The target is a bacterial toxin.

Target sequence: MIDLAKITGFDWDDGNARKNDKHDVSTAEAEQIFFNDPLLLLADGKHSQGESRFHALGKTDEGRTLHITFTLRKAGEKIRVISARDMHRKERKIYEQTT

Starting antibody Fv, with VH and VL each numbered sequentially: VH: EVQLVQSGAEVKKPGASVKVSCKASGYTFTEKITHWVRQAPGQGLEWIGGIPSRHGDTKYRQKFQGRVTMTADTSTSTVYMELSSLRSEDTAVYYCARGRRDGFDSSGTPALGVWGQGTLVTVSS VL: DVQVTQSPSSLSASVGDRVTITCRSSQSLSEYDLYNALSWYLHKPGKAPQLLIYEASNRASGVPDRFSGSGSGTDFTLTISSLQPEDFATYYCMQSLKHPRTFGQGTKVEIK

All structures here, and all calls on whether a substitution strengthens, weakens or preserves binding, are computed rather than measured.

## Mutant 1: VL H99A

If we make VL H99A in the starting Fv, predicted binding goes up. This CDR-L3 histidine packs against target T99 and hydrogen-bonds to its backbone. Alanine keeps only the main-chain bond to target Q97, while T99 settles against VH I33, H35 and W47. The smaller side chain may let the target's C-terminus seat better, outweighing losses such as the salt bridge from VH K59 to target E96. This mutant becomes the reference.

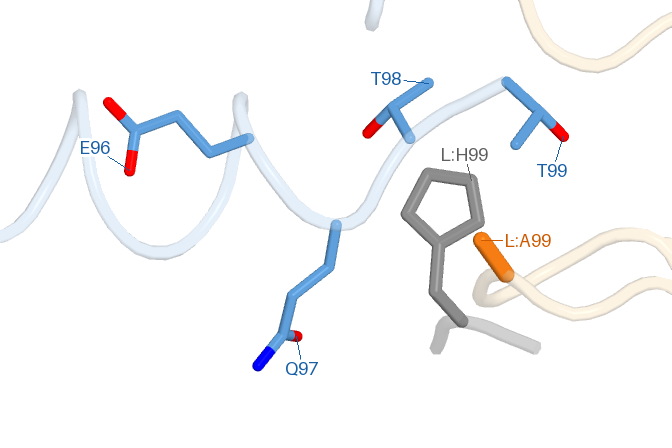
VL H99A beside target E96, Q97, T98 and T99, with the old side chain gray, the new one orange and target residues blue. Here and below, any dashes link polar atoms that lie close in one sampled model; a bond that most other predictions lack is treated as absent in the text.

## Mutant 2: VH P52Y

For the VH P52Y mutant, modelled binding deteriorates sharply. The CDR-H2 proline only grazes target D37, and with tyrosine the complex cannot be placed reliably. Added bulk or a changed loop shape could be responsible, but the contacts do not settle it.

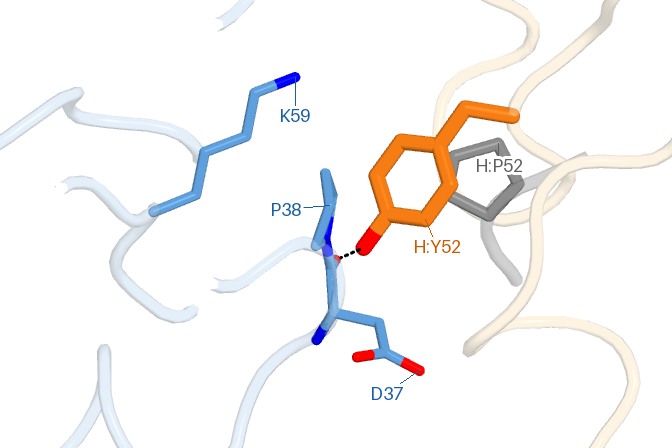
VH P52Y with target D37, P38 and K59.

## Mutant 3: VL R101L

With VL R101L engineered in, the target is expected to find the Fv a far looser partner. In the reference, this CDR-L3 arginine hydrogen-bonds to target T99, including its backbone. The mutant has no dependable binding mode, plausibly because leucine offers neither side-chain donors nor positive charge to the end of the target chain.

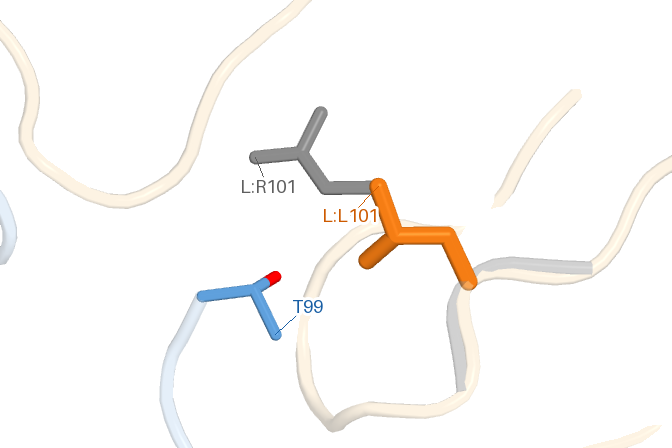
VL R101L overlaid on the reference pose, next to target T99.

## Mutant 4: VL Y32L

Given VL Y32L, computed binding drops steeply. The CDR-L1 tyrosine lies against target L40, L42 and I94, and no trustworthy complex emerges with leucine. Hydrophobicity alone seems insufficient here, and the patch may need the reach and flat face of the ring.

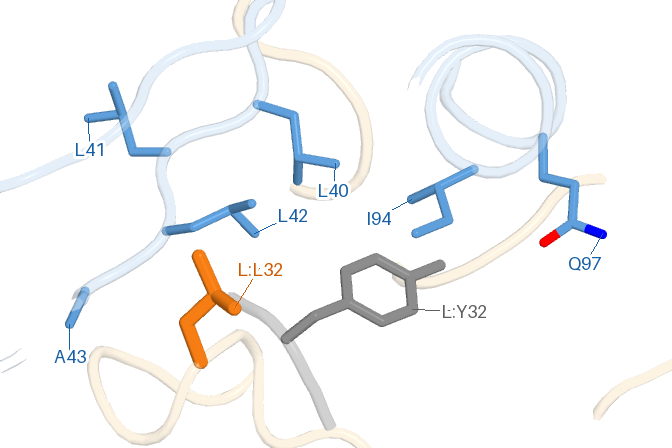
VL Y32L superimposed on the reference pose, with target L40 to A43, I94 and Q97.

## Mutant 5: VL A99D

As a result of VL A99D, much predicted affinity is lost. Alanine pairs its backbone with target Q97, whereas the aspartate mutant's placement is uncertain. Since alanine also outranks histidine, the site appears to prefer a small neutral residue, and a carboxylate near the target's C-terminus is probably costly.

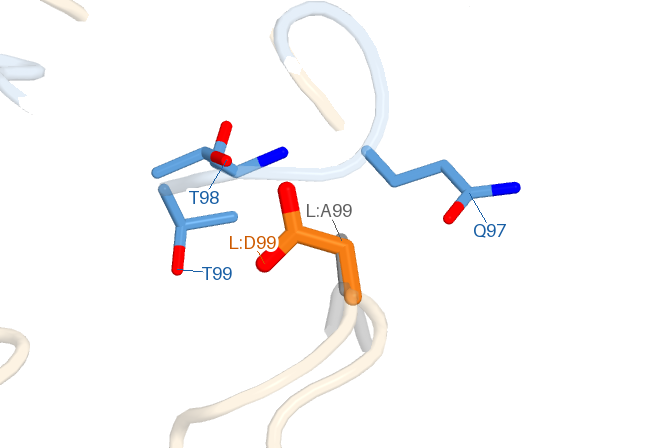
VL A99D laid onto the reference pose, near target Q97, T98 and T99.

## Mutant 6: VL D33E

If we make VL D33E, predicted binding stays about where it is. The CDR-L1 aspartate only brushes target L40, L41 and L42, while the longer glutamate rests on L40. Elsewhere, target D37 gains a hydrogen bond from the VH I33 backbone and loses its salt bridge to VH R101. Keeping a charge beside leucines may cancel the benefit of packing. The reference is unchanged.

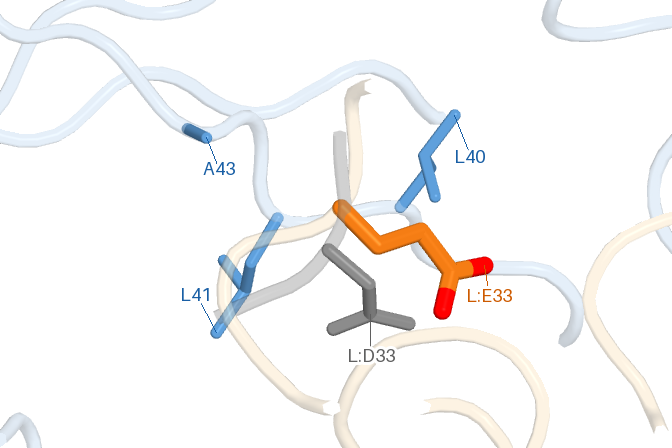
VL D33E with target L40, L41 and A43.

## Mutant 7: VH I33Q

For VH I33Q, binding is predicted to deteriorate badly. This CDR-H1 isoleucine contacts target D37, P38 and T99, linking a loop to the C-terminal tail. Glutamine yields no convincing docked arrangement, suggesting that a flexible polar side chain cannot replace this compact nonpolar support.

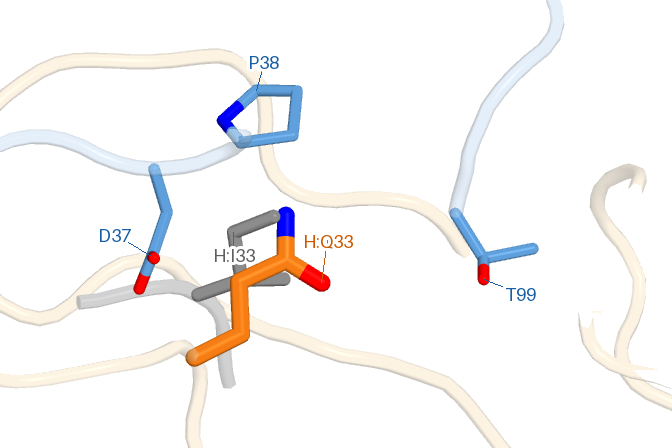
VH I33Q with target D37, P38 and T99.

## Mutant 8: VH G108W

If VH G108W is introduced, the target is expected to find the Fv a tighter partner. The CDR-H3 glycine offers just a main-chain hydrogen bond to target L39. Tryptophan trades this for packing against target I2, L4, I7, F34, L39, L41 and I79. Covering that hydrophobic surface likely explains the gain, though contacts to target D37 also rearrange. The new reference is VL H99A + VH G108W.

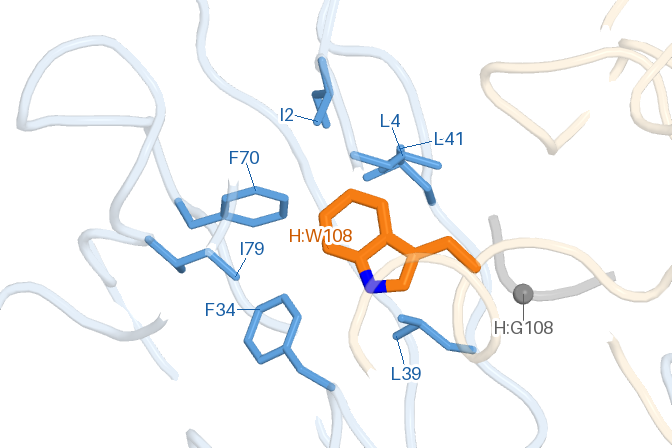
VH G108W among target I2, L4, F34, L39, L41, F70 and I79.

## Mutant 9: VH D57A

Modelled binding, given VH D57A, drops a long way. The CDR-H2 aspartate forms a salt bridge with target K59, while alanine makes no lasting contact. Hydrogen bonds from VL L34 and Y35 to the backbone of target L41 and I2, respectively, also disappear. The penalty may combine lost charge complementarity with this wider loosening.

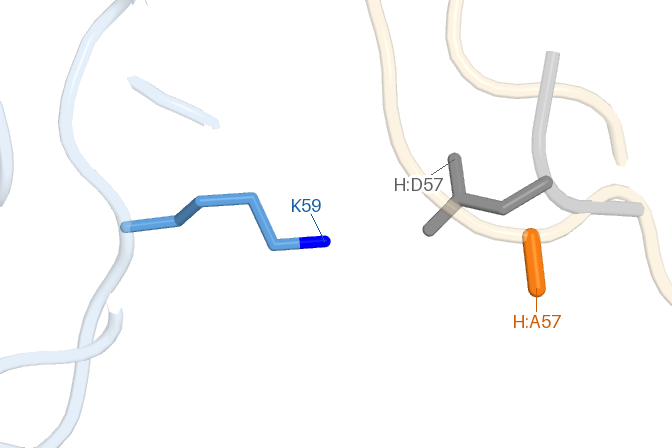
VH D57A with target K59.

## Mutant 10: VL D33L

As a result of VL D33L, computed affinity is gained. Aspartate only skims target L41 and L42, whereas leucine packs against L40. Glutamate also reaches L40 on the earlier reference without benefit, so nonpolar character is the likely difference.

VH E31 adds contact with target N36, and VH H55 with target K59 and G63. The salt bridge from VH D57 to target K59 is among the losses, so that pairing alone may not explain VH D57A. The reference becomes VL H99A + VH G108W + VL D33L.

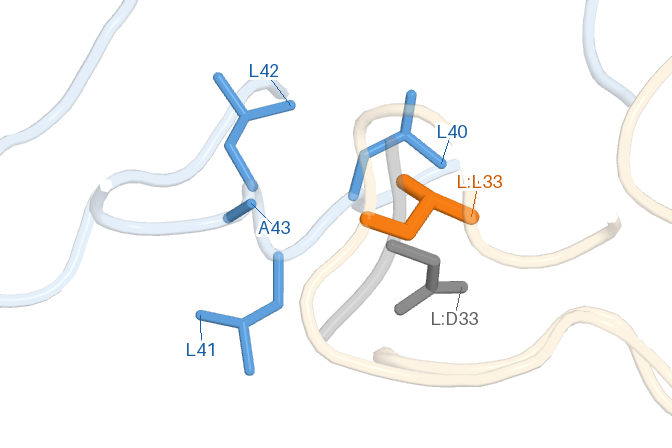
VL D33L with target L40, L41, L42 and A43.

## Mutant 11: VH K59E

Making VH K59E sends predicted binding far down. This CDR-H2 lysine hydrogen-bonds to the backbone of target E96 and T98 and leans on T99. Glutamate holds none of these contacts. It cannot donate to backbone carbonyls and is probably repelled by the acidic tail.

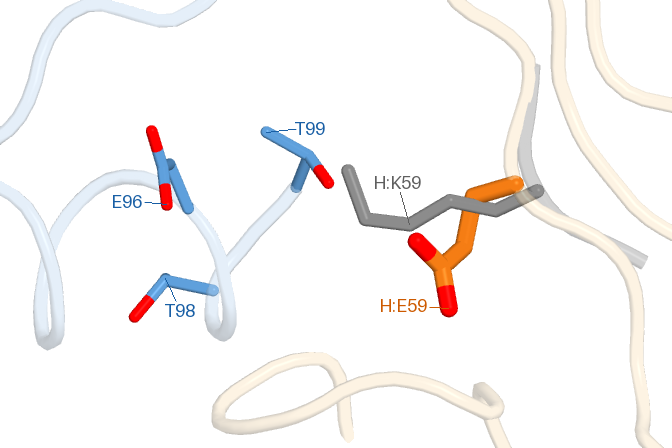
VH K59E with target E96, T98 and T99.

## Mutant 12: VH P52Y

For VH P52Y on the current reference, modelled binding persists essentially unchanged. Proline scarcely reaches target K59, while tyrosine packs against it and hydrogen-bonds to target N36. Contacts lost by VH E31 and H55 may offset these additions. The contrast with mutant 2 suggests that tolerance depends on the background, now including VH G108W + VL D33L, though neither is tested separately with it. Proline stays.

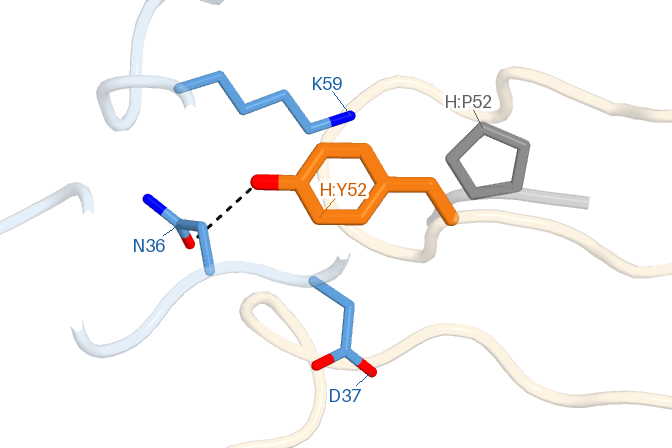
VH P52Y with target N36, D37 and K59.

## Mutant 13: VH K59I

With VH K59I built in, the Fv is predicted to be a looser partner. Isoleucine preserves the packing against target T99 but gives up the hydrogen bonds to E96 and T98. The setback is milder than with glutamate, consistent with lysine contributing both its aliphatic stem and its charged tip.

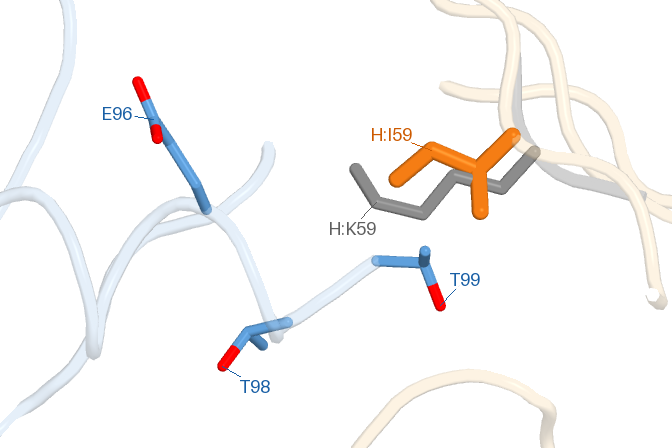
VH K59I with target E96, T98 and T99.

## Mutant 14: VH W108V

Given VH W108V, computed binding stays roughly level. Valine keeps tryptophan's contacts with target L39 and L41 and lets go of I2, L4 and F70. The advantage over glycine may therefore come mainly from covering L39 and L41, although polar contacts gained elsewhere could also compensate. The reference keeps tryptophan.

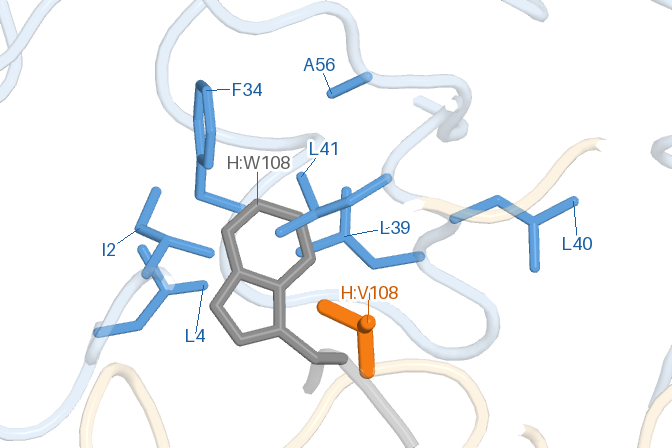
VH W108V among target I2, L4, F34, L39 to L41 and A56.

## Mutant 15: VH K32N

As a result of VH K32N, predicted affinity is lost. The CDR-H1 lysine makes only glancing contact with target F35 and D37, and asparagine with D37 alone, so direct contacts explain little. The cost may lie with its neighbors: VH E31 shifts from target F35 toward K59 and D61, and the VH I33 backbone loses its bond to target D37.

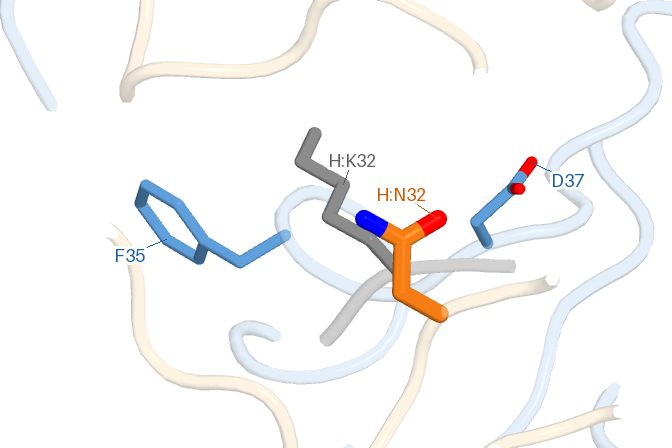
VH K32N with target F35 and D37.

## Mutant 16: VL R101Q

If we make VL R101Q, modelled binding goes down markedly. Arginine hydrogen-bonds to target T99, and the glutamine mutant finds no well-defined position on the target. With both leucine and a neutral donor faring poorly, the site appears to need arginine's charge, reach or both.

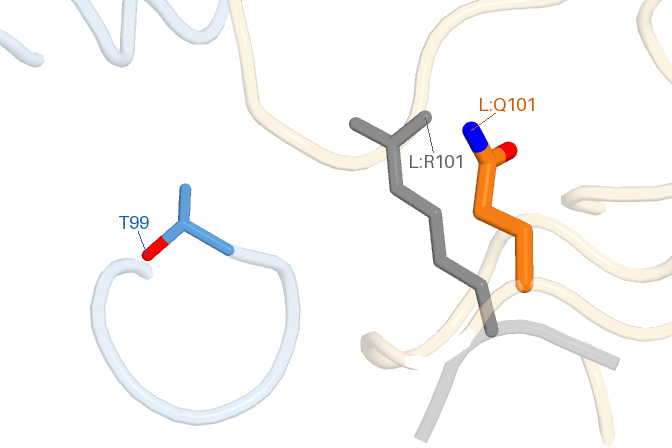
VL R101Q with target T99.

## The best design and what the target favors

The best design is VL H99A + VH G108W + VL D33L. It has a confidently modelled interface and is predicted to bind far better than the starting Fv.

Final sequence: VH: EVQLVQSGAEVKKPGASVKVSCKASGYTFTEKITHWVRQAPGQGLEWIGGIPSRHGDTKYRQKFQGRVTMTADTSTSTVYMELSSLRSEDTAVYYCARGRRDGFDSSWTPALGVWGQGTLVTVSS VL: DVQVTQSPSSLSASVGDRVTITCRSSQSLSEYLLYNALSWYLHKPGKAPQLLIYEASNRASGVPDRFSGSGSGTDFTLTISSLQPEDFATYYCMQSLKAPRTFGQGTKVEIK

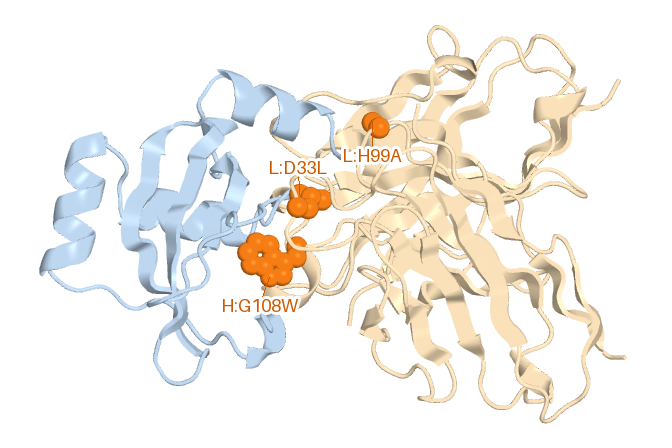
The whole final complex, with the target pale blue, the binder pale orange and side chains that differ from the start as orange spheres.

Around the target's tail, E96 to T99, the predictions favor long, positively charged donors at VL R101 and VH K59, nonpolar support at VH I33, and a small neutral residue at VL 99. Along target L39 to L42 they favor hydrophobic cover: tryptophan or valine at VH 108, leucine rather than an acid at VL 33, and the ring of VL Y32. VH D57, near target K59, and VH K32 are worth keeping, although their roles are less clear. VH E31, R54, H55 and F104 and VL L34 also carry the modelled interface, but their preferences are untested.

The predictions argue against acids at VL 99 or VH 59, removing the positive charges beside the tail, glutamine at VH 33, leucine at VL 32, and leaving VH 108 without a side chain. Proline is the safer choice at VH 52, where tyrosine is at best neutral.